The target was a MoaD/ThiS family protein from a Nitrospirota bacterium.

Target sequence: MSVIVLIPAVFQNITGYKEKIECSSGSILDIINQLEGAFPGISEKLVEHGNIKKFINIYINDKDIRFLSRQNTVAKDGDIIMIIPAVSEG

Starting nanobody, numbered sequentially along the chain: DVQLVESGGGLVQPGGSLRLSCAASESIFSTNAMAWYRQGPGEQRELVAVILRIGNIWYADSVKGRFTISRDNAKNMVYLLMSNLRPEDTAVYYCNRNRSSPWGQGTQVTVSS

The predicted pose of the binder on its target:
């Protein structure tokens, strides 16, 4: 059972310029851990103290995980996960 | 009942343009991101572009700058405007809400000199 994670351009240097990564289904945190295992350094861009960083938006299909269970939201087989870094000030 | 109907494909020369259309049932369209996929001969279906209901868009690197995805929420339509087409764009193109069944029949795009 798999999901596709769409990698924003600003993080693609960490993923070897791969724009999309297939992961096993699971929680968003599980999926971030899978990404870190394959591409060391990526979780530091996405997570702080077990929580999604303030300026990172994550969507499962069309749904913002902040209105679900945040990093504990479960992605199911066939889901498309979009990671969107918000524009930050400073 | 889930309905996904792709249209607008055809035979074009390299450098040509086509506009694909997808009609989706309201129950699918109104609550989901919509995406285009393509499948070349003997290949797996690959993701080409995604558009969220809020307007965020993603494109595969192979089509960036050449393809434009858009959606018309009032008509439950999603479109793919393809410009500067290349032979490697030859495939059956599908639209869907995610990678789940059912799929439409797709629309064939053939780019050949």

All structures and binding outcomes here were computed predictions, not measurements.

## Variant 1: positions 54 and 99

Swapping binder Ile54 to Phe and Arg99 to Thr was predicted to be detrimental to binding. In the starting design, the first baseline, Ile54 lay against target Tyr59, while Arg99 in CDR3 hydrogen-bonded to target Ser2 and Gly78 and rested on Ile4. The variant had no reliable pose, and neither swap could be blamed alone.

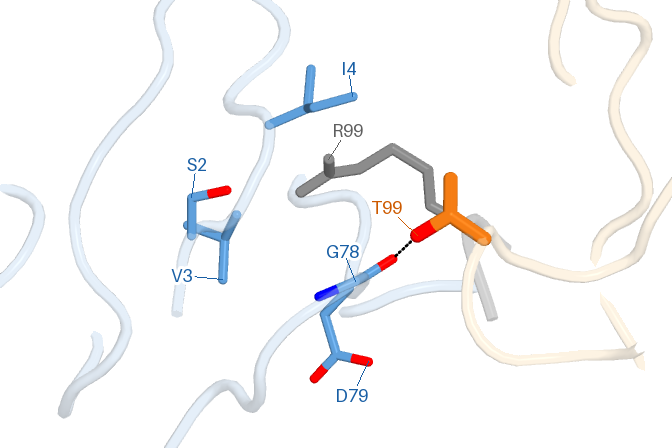
Arg99 to Thr near target Ser2, Ile4 and Gly78, with the old side chain gray, the new one orange and target residues blue. These views use one predicted model apiece and draw its polar contacts as dashes; the description keeps to bonds found in a majority of the models.

## Variant 2: position 53

With Arg53 to Ala, modelled binding dropped. This CDR2 arginine had held target Asp62 through packing, a salt bridge and a backbone hydrogen bond. Alanine offered the carboxylate no polar side chain, a possible reason for the loss.

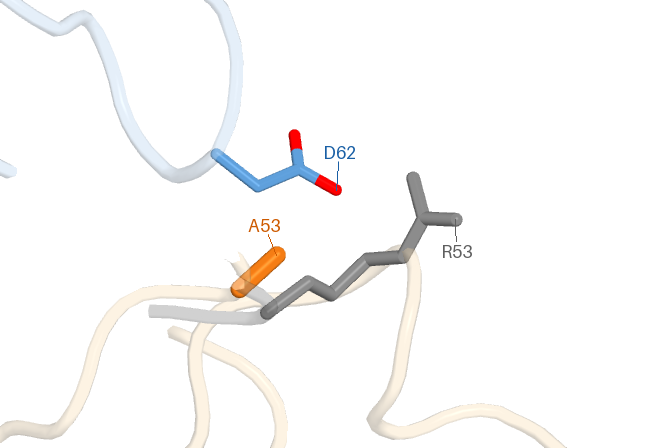
Arg53 to Ala beside target Asp62.

## Variant 3: position 99

The interface after Arg99 to Asn was plausibly less stable, by prediction. No dependable pose emerged, but asparagine, although polar, was probably too short to span target Ser2, Ile4 and Gly78 as arginine had.

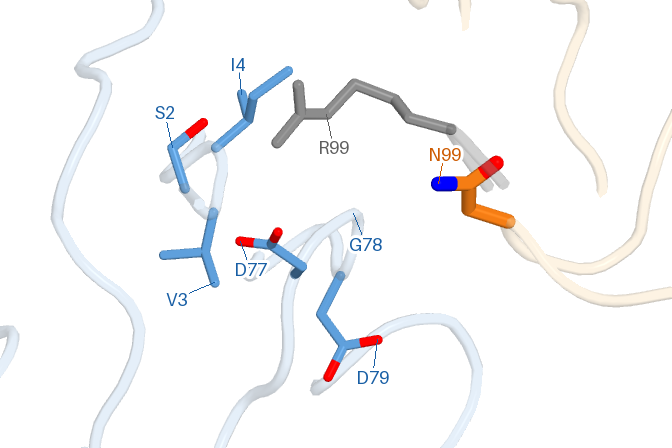
Arg99 to Asn near target Ser2, Ile4 and Gly78.

## Variant 4: positions 59 and 99

For binder Tyr59 to Phe with Arg99 to Lys, computed binding was weaker. The tyrosine had only grazed target Glu19. Lysine kept the charge at 99, hinting that arginine's branched hydrogen-bonding group mattered near target Ser2, although the paired swap left this unproven.

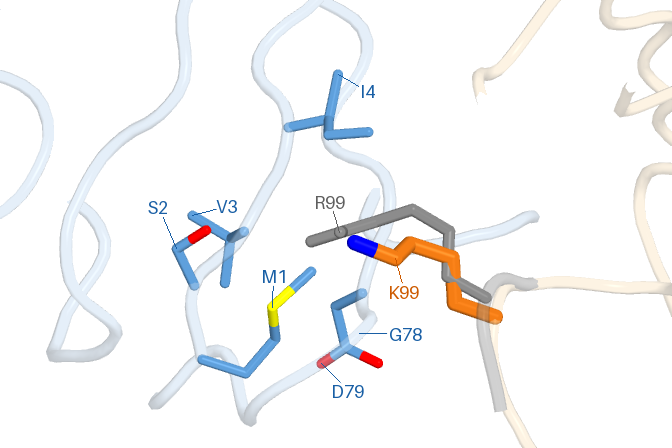
Arg99 to Lys near target Ser2, Ile4 and Gly78.

## Variant 5: position 98

Given Asn98 to Phe, the model expected diminished binding. Asn98 had sat at the edge of contact with target Asn61, Gly78, Asp79 and Ile80. A phenyl ring may have crowded this largely polar spot, though its placement was uncertain.

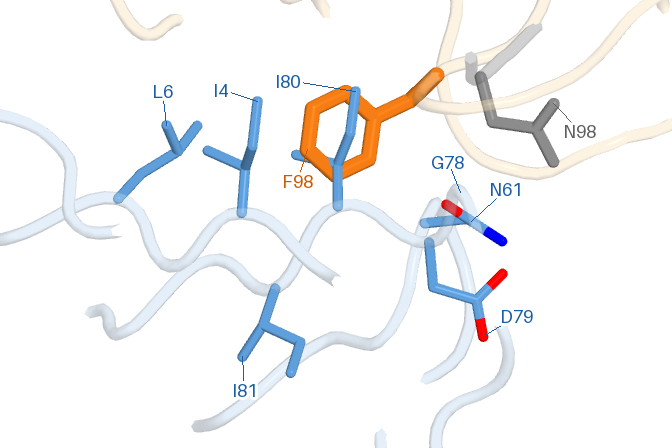
Asn98 to Phe, laid onto the baseline pose, near target Asn61, Gly78 and Ile80.

## Variant 6: positions 32 and 56

Asn32 to His with Asn56 to Phe made the binder inferior to the baseline in predicted binding. Asn32 had brushed target Asp62, and Asn56 had leaned on target Ile84. Without a trustworthy pose, the contacts did not explain which larger side chain was at fault.

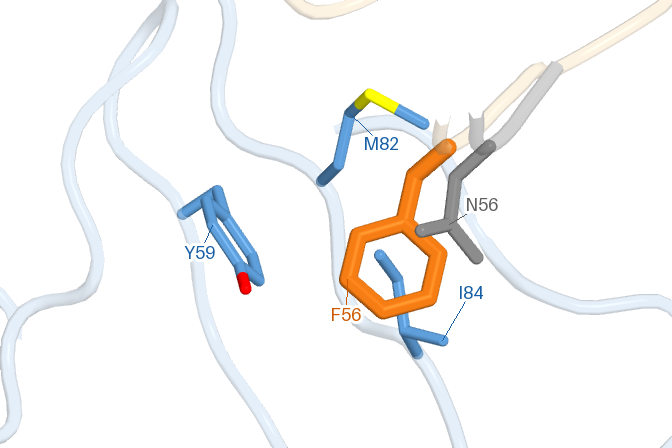
Asn56 to Phe near target Tyr59, Met82 and Ile84.

## Variant 7: positions 56 and 98

Together, Asn56 to Leu and Asn98 to Phe were predicted to harm binding. Leucine was a reasonable chemical match for target Ile84, but Phe98 had already been unfavorable alone and could have masked any benefit. The starting design remained the baseline.

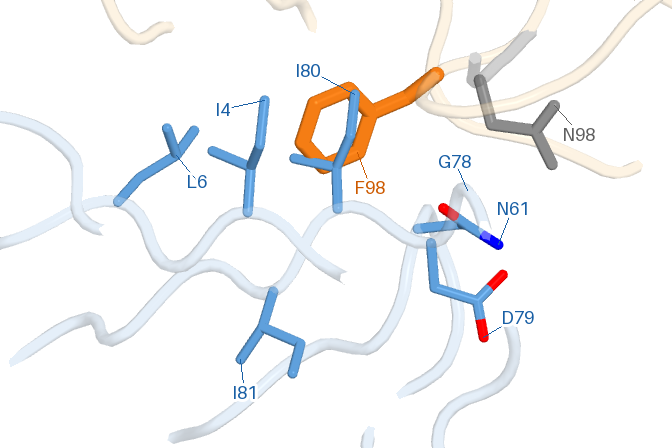
Asn98 to Phe, superimposed on the baseline pose, near target Asn61, Gly78 and Ile80.

## Variant 8: positions 33 and 53

With Ala33 to His and Arg53 to Ser, binding rose in the model. Ala33 in CDR1 had touched only target Asp62; histidine also reached target Asn61 and added a backbone hydrogen bond with Asp62. Ser53 kept its backbone bond to that aspartate and replaced the salt bridge with a hydrogen bond.

Elsewhere, Asn98 settled against target Gly78, while Arg99 lost its backbone bond there and gained a salt bridge to target Glu22. Asp62 apparently did not need a charged partner at 53 if hydrogen bonds surrounded it. Both swaps entered the baseline, their separate contributions unknown.

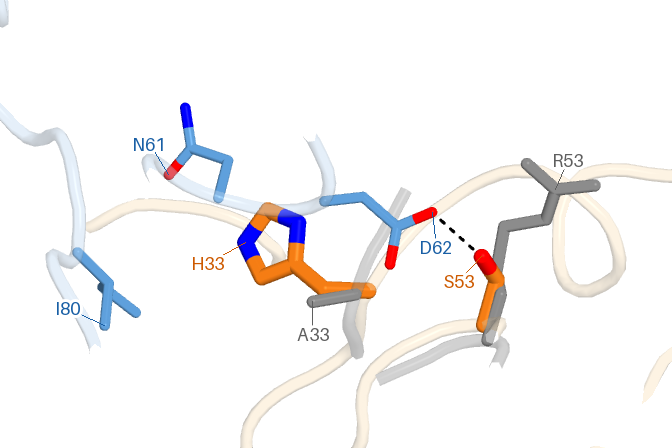
Ala33 to His and Arg53 to Ser near target Asn61, Asp62 and Ile80.

## Variant 9: positions 32 and 58

After Asn32 to Ala and Trp58 to Phe, the modelled interface was plausibly far less stable. Asn32 had been marginal, whereas Trp58 had covered target Leu6, Glu19 and Lys20. The smaller ring was the likelier cause, although it was not tested alone.

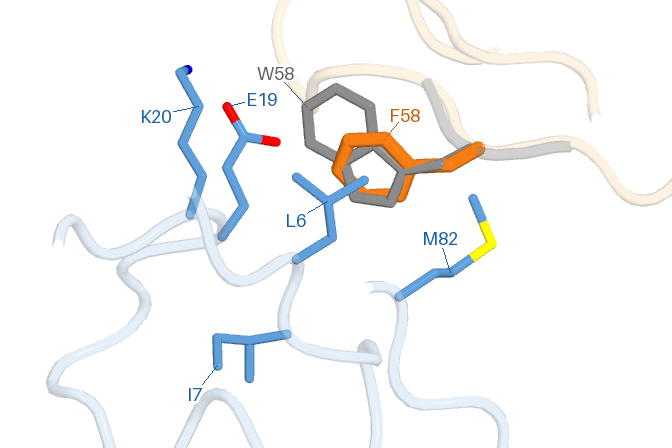
Trp58 to Phe, laid onto the baseline pose, near target Leu6, Glu19 and Lys20.

## Variant 10: positions 33 and 52

His33 to Tyr with Leu52 to Trp gave much weaker computed binding. His33 had engaged target Asn61 and Asp62, and Leu52 had nestled against target Tyr59 and Met82. Either larger ring might have overfilled its site, but no credible pose showed which.

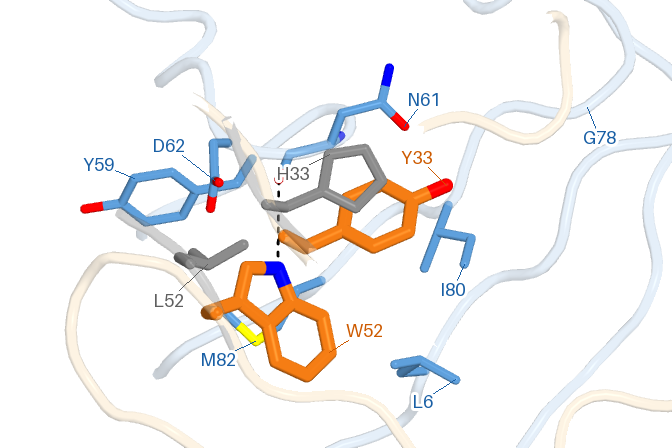
Leu52 to Trp and His33 to Tyr near target Tyr59, Asn61, Asp62 and Met82.

## Variant 11: positions 52 and 99

Given Leu52 to Ile and Arg99 to Phe, expected binding was greatly diminished. Phenylalanine could not reproduce arginine's polar links to target Ser2 and Glu22. Isoleucine, branching closer to the backbone, may also have fitted target Tyr59 and Met82 less well.

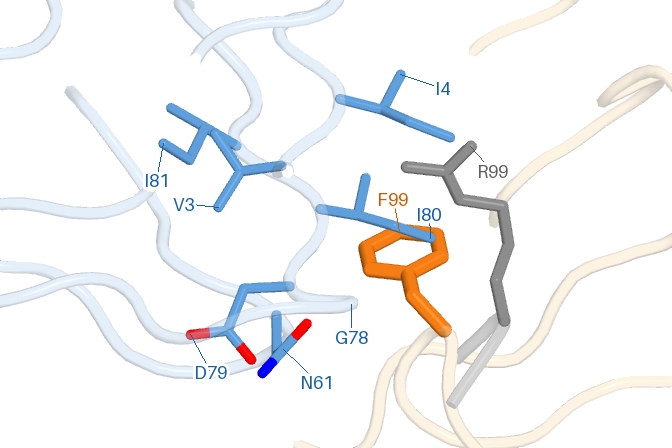
Arg99 to Phe, placed on the baseline pose, near target Ile4, Gly78 and Ile80.

## Variant 12: positions 50 and 52

Val50 to Phe with Leu52 to His left predicted binding far below the baseline. Both original side chains had contacted target Met82. Added bulk at 50 or polarity at 52 could have disrupted this hydrophobic patch, though the binder could not be placed reliably.

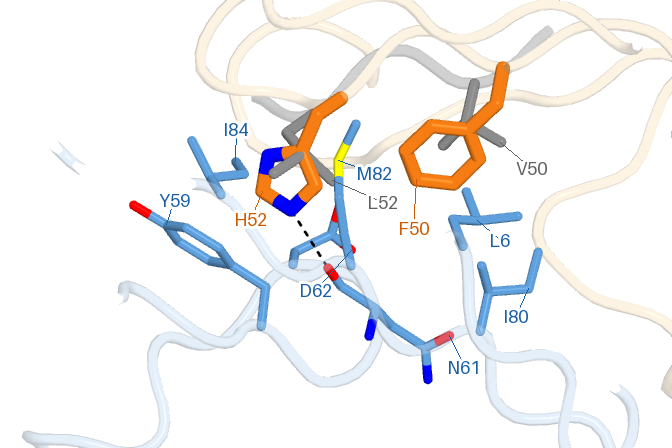
Leu52 to His and Val50 to Phe near target Leu6, Tyr59 and Met82.

## Variant 13: positions 31 and 100

Thr31 to Asn with Ser100 to Asn was predicted to benefit binding greatly. Position 31 stayed at the fringe of target Asp62. Ser100 had scarcely reached target Asp77 and Gly78, whereas the longer asparagine hydrogen-bonded to the Asp77 backbone.

Nearby, Asn98 gained a hydrogen bond to target Asn61, and Arg99 traded its contacts with target Ile4 and Glu22 for a salt bridge to Asp77. These changes suggested a better seated CDR3, although neither swap was isolated. Both were carried forward.

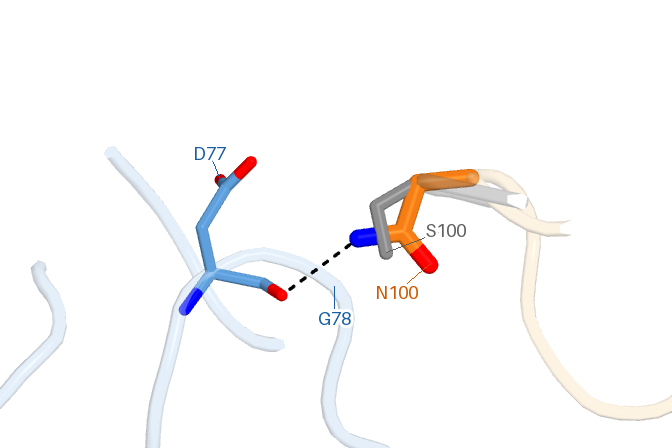
Ser100 to Asn beside target Asp77 and Gly78.

## Variant 14: position 56

With Asn56 to Ile, modelled binding rose. Isoleucine kept the contact with target Ile84 and added target Tyr59, plausibly extending the hydrophobic patch without the bulk of the phenylalanine tried earlier.

Trp58 also reached target Met82, and the framework engaged target Lys20 through a Glu46 salt bridge and a Leu47 backbone hydrogen bond. Val50 lost contact with target Leu6, as did Arg99 with target Asp77 and Gly78. This variant became the baseline.

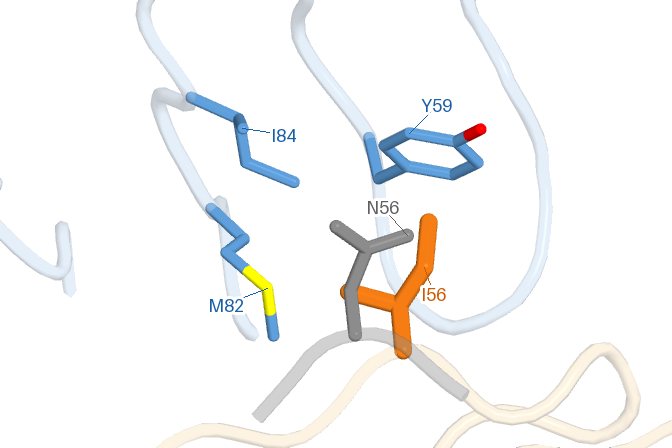
Asn56 to Ile near target Tyr59, Met82 and Ile84.

## Variant 15: position 59

After binder Tyr59 to Leu, the predicted interface was about as stable as before. Both residues merely skimmed target Glu19, so the ring probably contributed little. The baseline kept tyrosine.

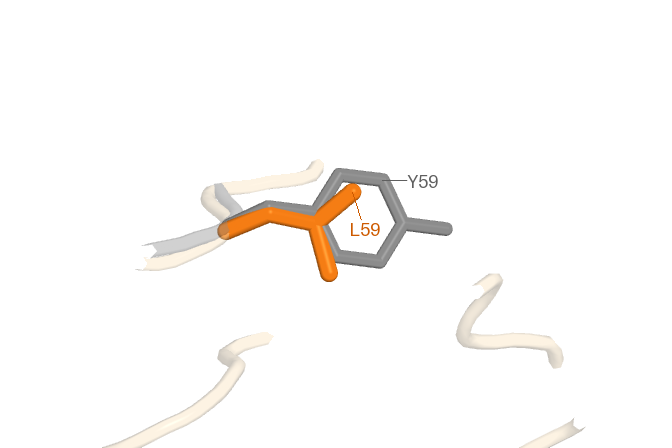
Binder Tyr59 to Leu, with no target residue close enough to be drawn.

## Variant 16: positions 58 and 97

For Trp58 to Leu with Arg97 to Gln, computed binding was much weaker. Leucine retained target Leu6 and Met82 but lost Glu19 and Lys20. Position 97 gave up a faint contact with target Ile80, and Arg99 exchanged its salt bridge to target Glu22 for packing against Gly78. As in variant 9, losing the broad indole was a likely but unisolated cause.

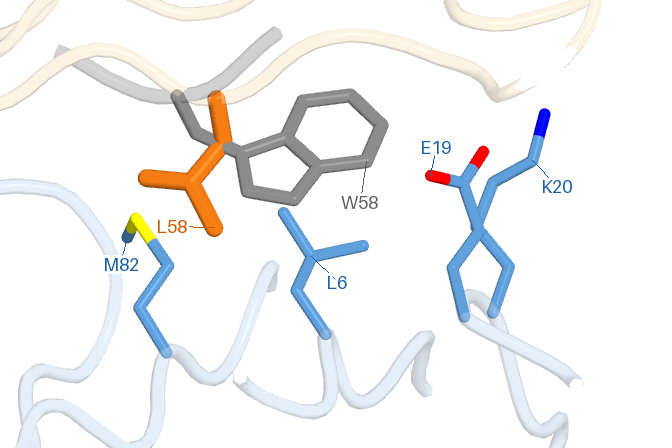
Trp58 to Leu near target Leu6, Glu19, Lys20 and Met82.

## Variant 17: position 98

Given Asn98 to Ile, the model expected sharply diminished binding. Asn98 had rested on target Gly78, and the variant found no convincing pose. Together with the phenylalanine result, this suggested that the target loop suited a small polar neighbor better than a hydrophobic one.

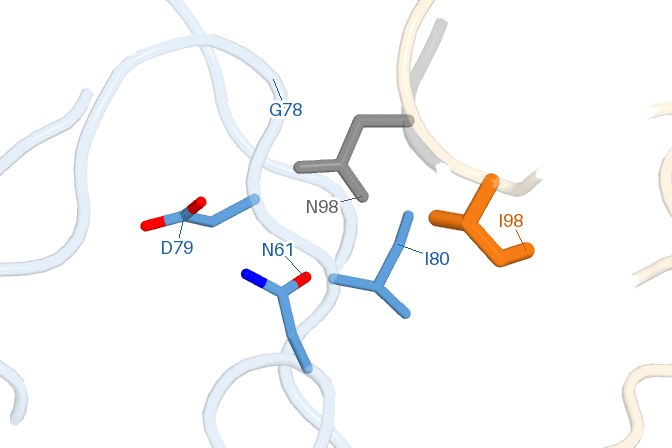
Asn98 to Ile near target Asn61, Gly78, Asp79 and Ile80.

## Variant 18: position 50

Val50 to Gly made the binder far inferior to the baseline in predicted binding. Glycine removed the side chain that had met target Met82, perhaps leaving a cavity or loosening the binder's strand.

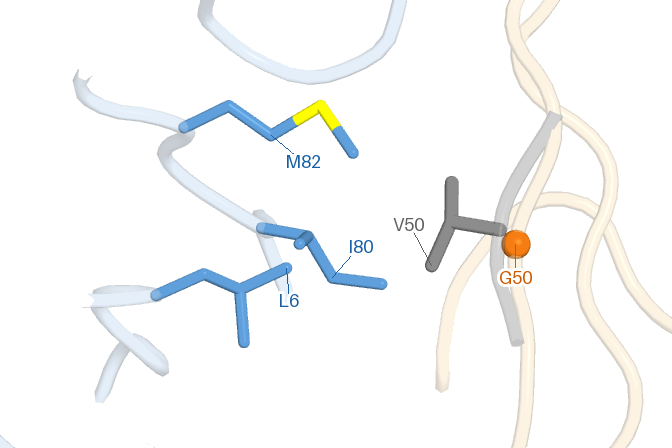
Val50 to Gly near target Leu6, Ile80 and Met82.

## The resulting design

The best design was variant 14, which carried Thr31 to Asn, Ala33 to His, Arg53 to Ser, Asn56 to Ile and Ser100 to Asn. Its interface was confidently modelled, and its predicted binding was far better than that of the start.

Final sequence: DVQLVESGGGLVQPGGSLRLSCAASESIFSNNHMAWYRQGPGEQRELVAVILSIGIIWYADSVKGRFTISRDNAKNMVYLLMSNLRPEDTAVYYCNRNRNSPWGQGTQVTVSS

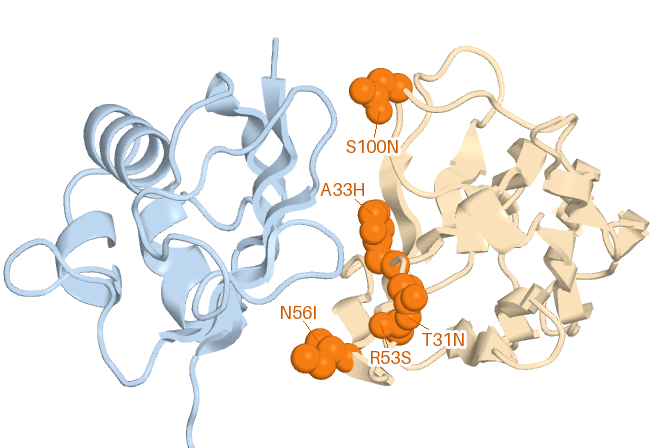
The final complex, with the target pale blue, the binder pale orange and side chains that differ from the start as orange spheres.

The predictions favored a hydrophobic center of moderately sized aliphatic residues: binder Val50, Leu52, Ile54 and Ile56 over target Tyr59, Met82 and Ile84, with binder Leu47 on target Leu6 and Ile80. Beside it, they favored the broad ring of Trp58, which joined binder Glu46 and Asp61 in engaging target Glu19 and Lys20.

Around the edge, they favored hydrogen-bonding partners: His33 and Ser53 together at target Asp62, Asn98 and Asn100 at the target's Asp77–Gly78 loop, and Arg99 at target Ser2, although its salt bridges shifted between models. They disfavored hydrophobic residues at 98, glycine at 50 and alanine at 53. Every variant that replaced Arg99, Leu52 or Trp58 also fared worse, though mostly with a second swap alongside.